# Side-chain substitutions in a minibinder for a tail assembly chaperone

Target, tail assembly chaperone protein: MDKKLLDALAAKAEQRKADKAKAKQFEVGGQMLDFVKIGHTAQLDAYEAFIEASGNVSTSLSIAAQVIYDCCPALQEPALHAALGITDPYDTVWALMSVREVNVLGQQIFAWLELLPEDENAKAEQDPAKN

Starting minibinder, 92 residues: SRAALASVGYSPDEVVLYERVFYQIMREIKPILKKLGLRPLTKEDYAEYMKEFIKFLKEFKKTGKPVNRKTLKEFHKILFPAILKMALEKQQ

The predicted pose of the binder on its target:
Amino acid sequence: MDKKLLDALAAKAEQRKADKAKAKQFEVGGQMLDFVKIGHTAQLDAYEAFIEASGNVSTSLSIAAQVIYDCCPALQEPALHAALGITDPYDTVWALMSVREVNVLGQQIFAWLELLPEDENAKAEQDPAKN
Amino acid sequence: SRAALASVGYSPDEVVLYERVFYQIMREIKPILKKLGLRPLTKEDYAEYMKEFIKFLKEFKKTGKPVNRKTLKEFHKILFPAILKMALEKQQ
Repeated sequence: MDKKLLDALAAKAEQRKADKAKAKQFEVGGQMLDFVKIGHTAQLDAYEAFIEASGNVSTSLSIAAQVIYDCCPALQEPALHAALGITDPYDTVWALMSVREVNVLGQQIFAWLELLPEDENAKAEQDPAKN
Repeated sequence: SRAALASVGYSPDEVVLYERVFYQIMREIKPILKKLGLRPLTKEDYAEYMKEFIKFLKEFKKTGKPVNRKTLKEFHKILFPAILKMALEKQQ
């Protein structure tokens, strides 16, 4: 293998590793919290779960809540669960966020994880008969 | 918790997925108990059922199957009736 090619591929791999470690902040319960990308296996599972949900609202929101929880270390703190009286850790998300907030943040996180293209259909192209 | 699941030997990413399976089972059992007029699950029940879940998961890991959506569903199908049976037996 050409040393120049080897160095380029190694640099790309290091860049991807650094990008996976990057935190991004999103608002949860009025607080800006750090979100960290979940690993490849969990990303693929979330993608496939969303496809299988086939637009079912309840299932899609449950998947979104799980991904929000898994990407946010602050929500995973046992002390928070104890303070909220929570036994099912995924209820932490529902204790702090409305359905609308979970839907919006879930879409932002899926876009950030590069799992789904942003849903440009939700913005609807301008209707030619708008006038 | 994730710490308890880590003892099985799965990677952190895989542990996340099996944690989801466990709590999904618990969420499916809750309305069944409610419909039957049985007592709700306690923190102690969750801890006990997590111990049983781990025992099954250790045996399932020995099959050498990759961790993916198909195998997660397969494990869910094995565990759901086992955990439900435990919950019903505790009710007398």

The target site is mostly helical and rich in acidic residues. Its helices contribute H40, T41, A42, D45, E48, A49, E52, Q66, D70, Q76, P89 and Y90, while loops supply I38, G39, T87 and D88.

All structures and binding effects here are computed, not measured. Each candidate carries substitutions in the binder and is compared with the baseline, the best design so far.

## L17→E

Q: Would dropping L17→E from the panel mean missing a better binder?

A: No, predicted binding falls sharply. Binder L17, on helix 2, rests against target T41, A42 and D45, and the candidate has no reliable docked position. Glutamate probably both spoils the nonpolar packing and repels D45.

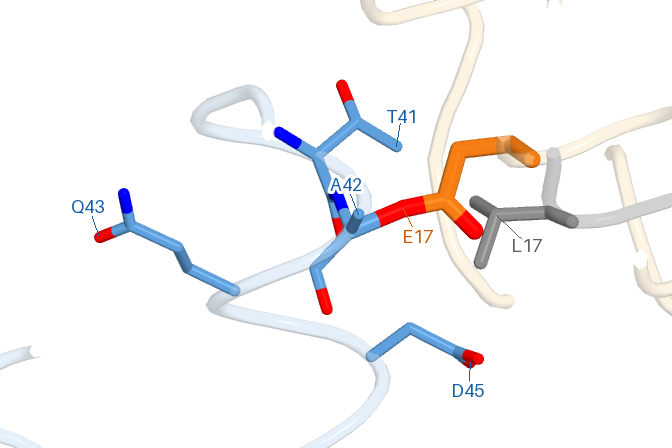
L17→E, with the old side chain gray, the new one orange, and target T41, A42 and D45 blue. Only one of the repeated predictions is pictured each time, with dashes for its possible hydrogen bonds; the text goes by what most predictions agree on, which may be fewer bonds.

## D13→E + R20→N

Q: How does D13→E + R20→N change affinity for the target?

A: It is predicted to lower it greatly. On binder helix 2, D13 hydrogen-bonds to the backbone of target G39, T41 and A42, while R20 forms salt bridges with target D45 and D70. The candidate cannot be placed with confidence. Lost positive charge may matter, but the substitutions are not separated here.

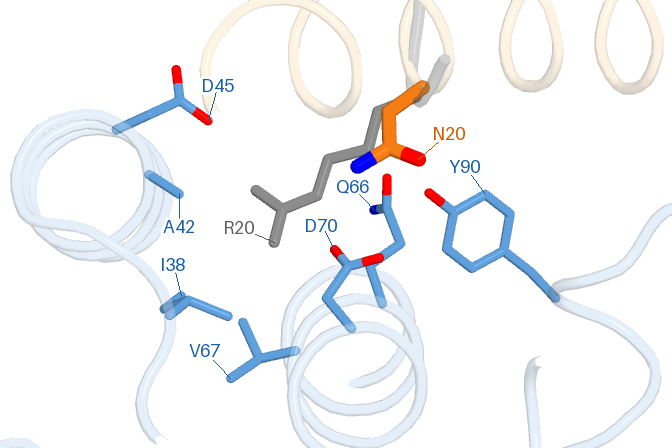
R20→N overlaid on the baseline pose, near target D45, Q66 and D70.

## E19→D + Y23→F + R27→Q

Q: What happens to binding with E19→D + Y23→F + R27→Q?

A: Modelled binding drops steeply. Along binder helix 2, E19 lies near the like-charged target D70, Y23 lies against target D88, P89 and Y90, and R27 pairs with D88. Keeping an acid while removing a hydroxyl and a positive charge may explain why no convincing complex emerges.

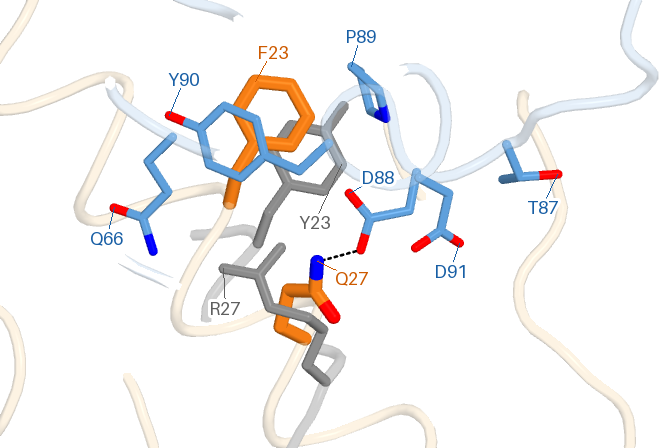
Y23→F + R27→Q beside target D88, P89 and Y90.

## R2→V + D13→E + K43→R

Q: Would skipping R2→V + D13→E + K43→R mean overlooking a better binder?

A: No, predicted binding declines. On binder helix 1, valine loses R2's salt bridge to target D70 and hydrogen bond to target Q76. Binder E13 lacks the backbone bond to target G39, and R43, on helix 3, only grazes target T87, where lysine packed. Binder V16 also loses contact with D70. Any of these losses could contribute.

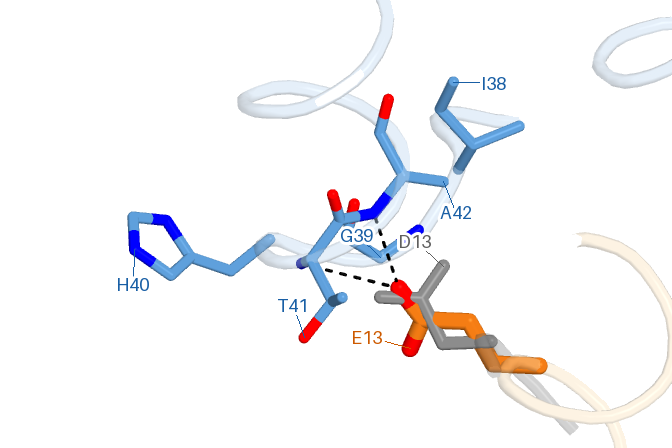
D13→E beside target G39, T41 and A42.

## D13→E

Q: How does D13→E alone change affinity?

A: It lowers predicted affinity. Glutamate keeps the backbone hydrogen bonds to target T41 and A42, but loses the bond to G39 and the packing against T41 and A42. The charge is unchanged, so the extra methylene probably fits poorly where this target loop enters a helix.

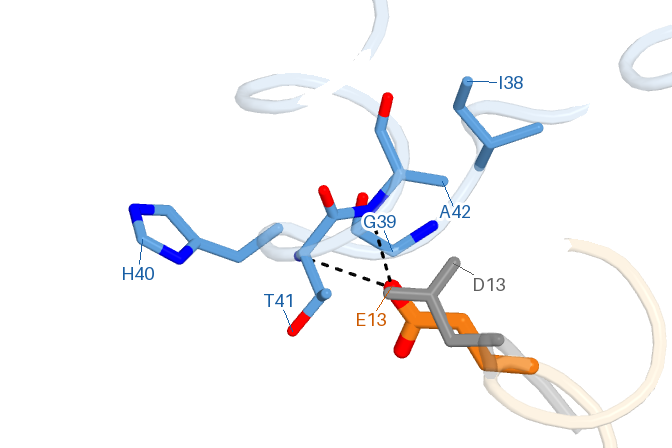
D13→E against the target stretch from I38 to A42.

## R20→T + Y23→N + K73→R

Q: What happens to binding with R20→T + Y23→N + K73→R?

A: It is predicted to fall a long way, with no dependable pose. Threonine lacks binder R20's charge for target D45 and D70, and asparagine lacks binder Y23's ring. On helix 4, arginine could in principle preserve binder K73's salt bridge to target E52, making the other substitutions likelier causes.

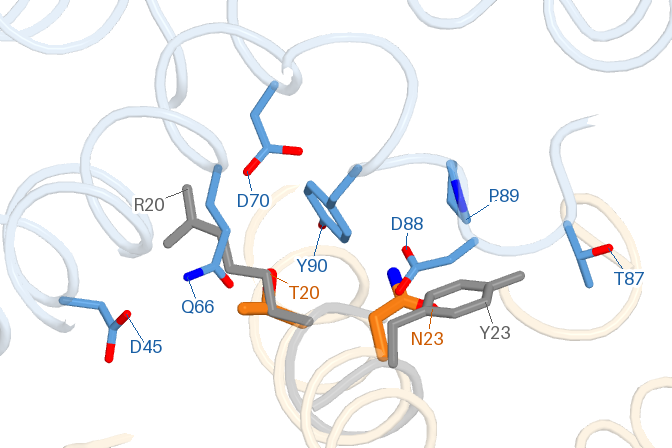
R20→T + Y23→N overlaid on the baseline pose, near target D45, D70, P89 and Y90.

## D13→S + Y23→N

Q: If I set aside D13→S + Y23→N, do I miss a better binder?

A: No, computed binding is much weaker, and the docking is uncertain. Serine may not reproduce binder D13's bonds to the target backbone, while asparagine offers target P89 and Y90 less surface than tyrosine does. Either loss could be responsible.

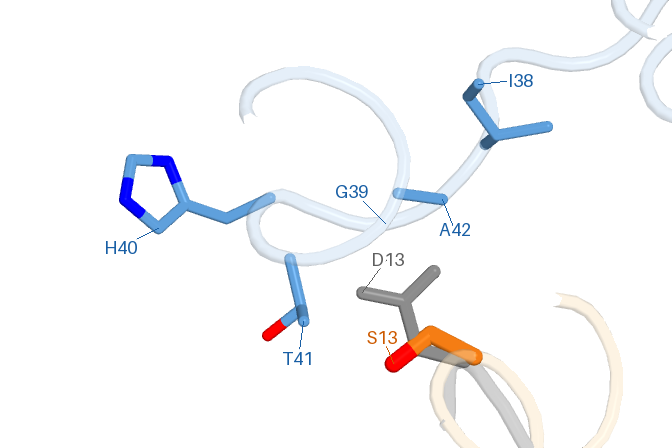
D13→S overlaid on the baseline pose, near target G39, T41 and A42.

## R20→N + K43→H

Q: How does R20→N + K43→H change affinity?

A: Expected affinity drops heavily. In the baseline, binder R20 reaches target D45, Q66 and D70, and binder K43 leans on target T87. The candidate finds no clear placement. Asparagine is neutral and histidine mostly so, which plausibly weakens attraction to this acidic site.

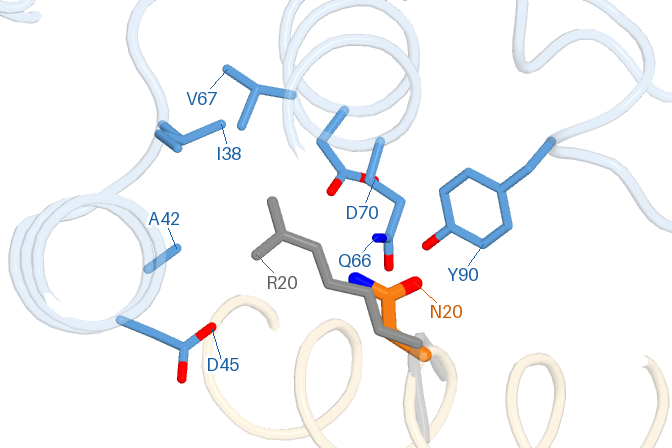
R20→N superimposed on the baseline pose, among target D45, Q66 and D70.

## R2→Y + R20→L + R69→Y

Q: What happens to binding with R2→Y + R20→L + R69→Y?

A: Predicted binding goes far down, leaving no trustworthy pose. Binder R69, on helix 4, forms salt bridges with target D45 and E52 and lies along E48 and A49. The other replaced arginines both pair with target D70. Neutral side chains can pack, but probably cannot make up for so much lost charge pairing.

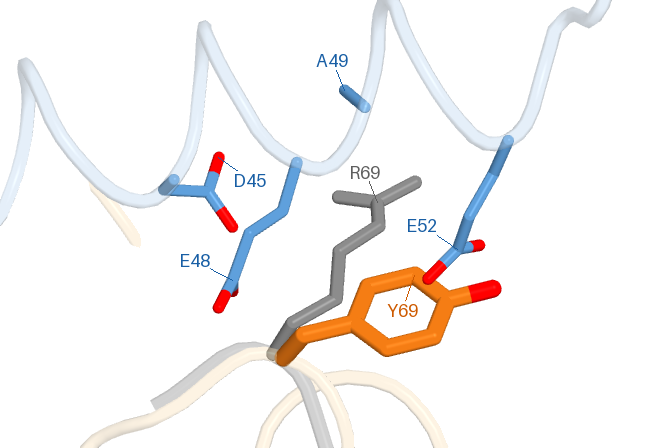
R69→Y overlaid on the baseline pose, near target D45, E48, A49 and E52.

## R27→L

Q: Would leaving out R27→L cost me a better binder?

A: No, modelled binding declines severely, and the complex is poorly defined. Leucine cannot form binder R27's salt bridge with target D88. Since nothing else changes, the result suggests that this charge pair is an important anchor.

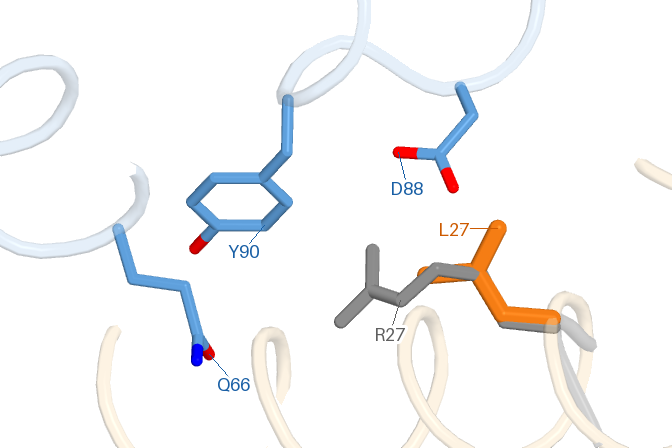
R27→L overlaid on the baseline pose, near target D88 and Y90.

## V16→A + L17→I + E19→W

Q: How does V16→A + L17→I + E19→W change affinity?

A: It greatly lowers predicted affinity. On binder helix 2, alanine trims the side chain touching target D70, isoleucine changes the branching beside target T41, A42 and D45, and tryptophan adds bulk. Together they may disturb the helix's fit, though no reliable pose is available to show how.

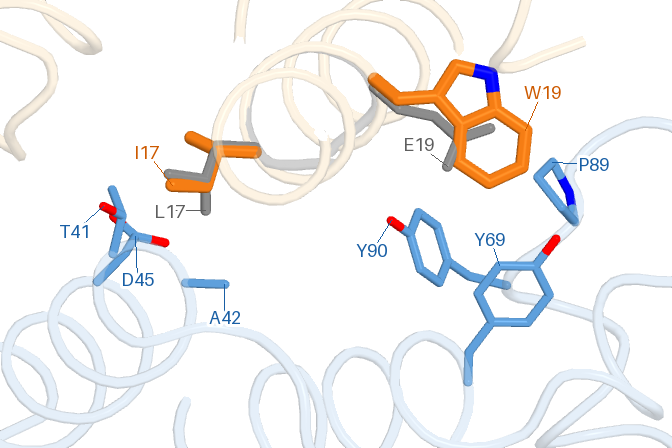
L17→I + E19→W near target T41, A42, D45, Y69 and Y90.

## E19→T

Q: What happens to binding with E19→T?

A: It is predicted to go up. Binder E19 sits close to the negative charge of target D70, whereas the small, neutral threonine just brushes target Y90. Binder D13 also gains a hydrogen bond to the backbone of target H40. Reduced repulsion and a better-seated D13 may both help. This candidate becomes the baseline.

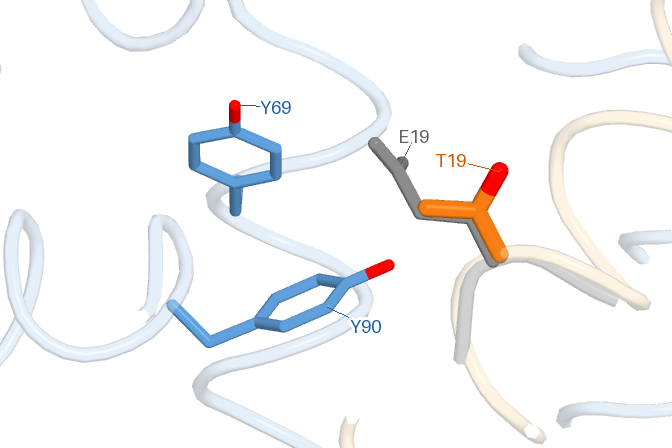
E19→T beside target Y69 and Y90.

## R20→S

Q: Would dropping R20→S mean missing a better binder?

A: No, predicted binding falls sharply, with no settled docking. Serine is short and uncharged, so it cannot keep the salt bridges to target D45 and D70. In this baseline, apparently nothing nearby compensates for the missing arginine.

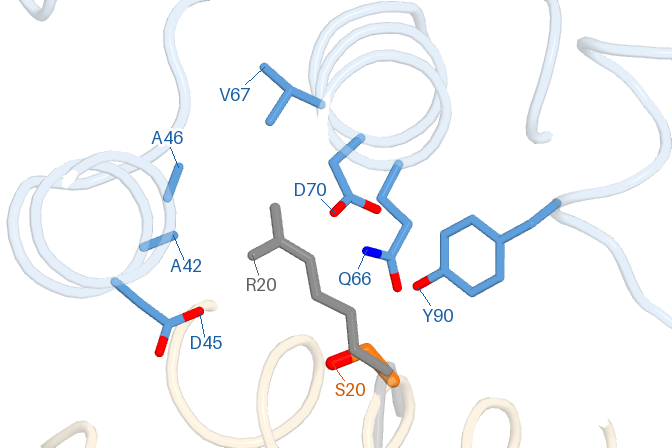
R20→S overlaid on the baseline pose, near target D45, Q66 and D70.

## L36→K + K43→P

Q: How does L36→K + K43→P change affinity?

A: It raises computed affinity. Binder position 36, on helix 2, has no lasting target contact before or after, and position 43 only skims target T87 as either lysine or proline. The contacts do not explain the gain. Both substitutions join the baseline.

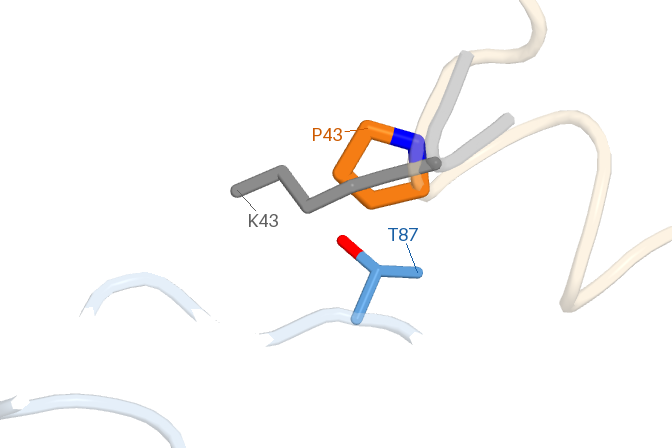
K43→P beside target T87.

## T19→E

Q: What happens to binding with the reversal T19→E?

A: Predicted binding goes down, so threonine stays. Both side chains make only glancing contact with target Y90, which leaves the difference unexplained. An added negative charge near an acidic surface is a plausible cause, consistent with the earlier substitution here.

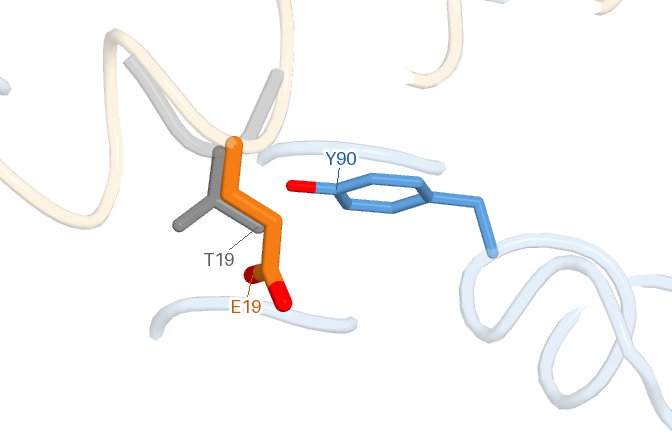
T19→E beside target Y90.

## Y23→L + Y46→F + R69→Q

Q: If I pass over Y23→L + Y46→F + R69→Q, do I lose a better binder?

A: No, expected binding is far weaker, and no credible pose appears. The binder gives up the ring against target D88, P89 and Y90, the hydroxyl of its helix 3 tyrosine beside target T87, and the charge paired with target D45 and E52. Lost packing and lost attraction may both contribute.

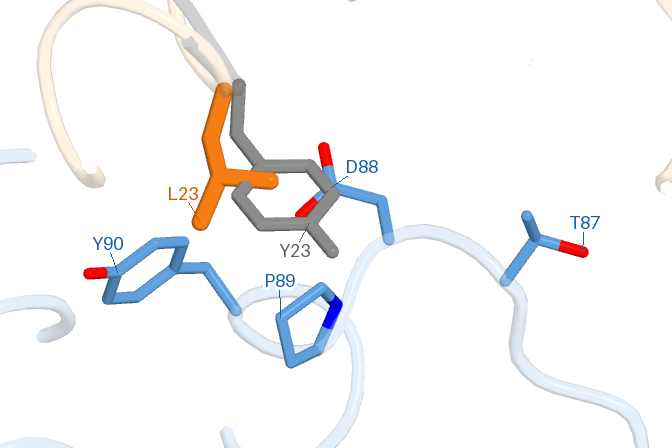
Y23→L overlaid on the baseline pose, near target D88, P89 and Y90.

## R2→K + D13→E

Q: How does R2→K + D13→E change affinity?

A: It lowers modelled affinity. Although still positive, binder K2 does not hold arginine's contacts with target D70 and Q76. Binder E13 bonds to the target backbone only at A42, whereas aspartate spans G39 to A42. D13→E is unfavorable alone, so lysine's share is unclear.

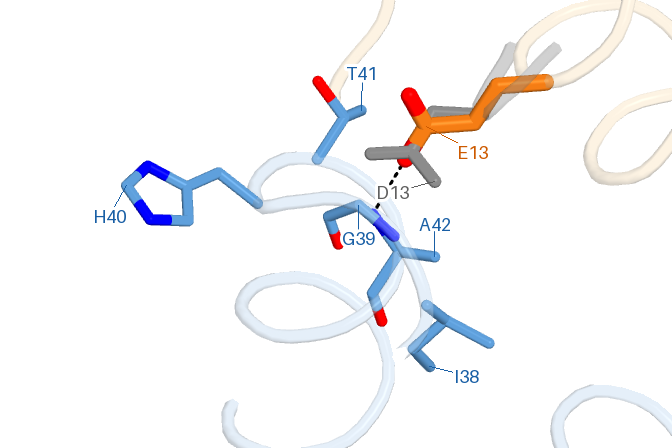
D13→E beside target G39, H40, T41 and A42.

## V16→R + R20→S + F53→Y

Q: What happens to binding with V16→R + R20→S + F53→Y?

A: It is predicted to rise. Binder R16 keeps valine's packing against target D70 and also reaches target I38. Binder S20 hydrogen-bonds to target Q66, giving up the salt bridges to D45 and D70. Binder position 53, on helix 3, makes no persistent target contact either way.

R20→S alone fares very badly, so R16 may compensate by restoring a long, positive side chain one helical turn away. No candidate isolates that effect. All three substitutions are carried forward.

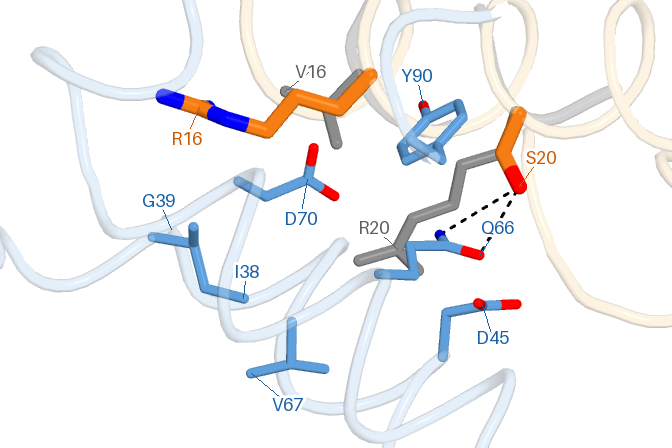
V16→R + R20→S near target I38, D45, Q66 and D70.

## The resulting design

The overall best carries V16→R + E19→T + R20→S + L36→K + K43→P + F53→Y. It is predicted to bind far better than the starting design, with a confidently modelled interface.

Final sequence: SRAALASVGYSPDEVRLYTSVFYQIMREIKPILKKKGLRPLTPEDYAEYMKEYIKFLKEFKKTGKPVNRKTLKEFHKILFPAILKMALEKQQ

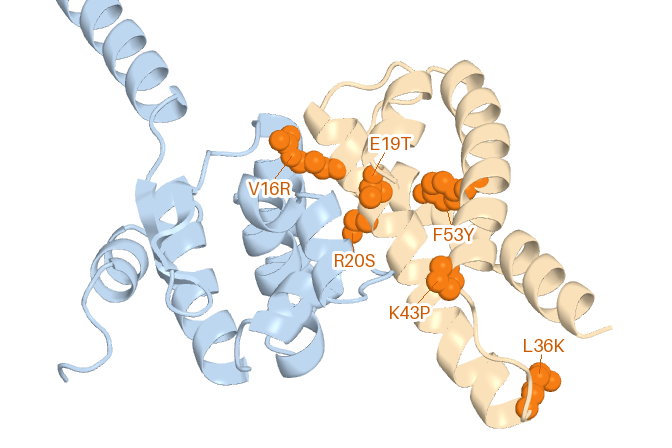
The final complex, with the target pale blue, the binder pale orange and the substituted side chains as orange spheres.

## What this target wants from a binder

The predictions favor positive side chains facing the target's acids: binder R27 at target D88, binder R69 at target D45 and E52, and binder K73 at E52. Of these, only R27 is tested alone. They also favor an arginine on helix 2 near target D70, either binder R20 or R16 accompanied by S20 and Y53. Binder R2 ends up hydrogen-bonded to target Q76.

Shape appears to matter too. The favored binder has a short aspartate at 13 for the target backbone from G39 to A42, leucine at 17 against target D45, and neutral threonine at 19. It retains tyrosines at 23 and 46 against the target stretch from T87 to Y90, although these are only changed in combinations.

The predictions argue against glutamate at binder positions 13, 17 or 19, and against removing a salt-bridging arginine without a nearby replacement.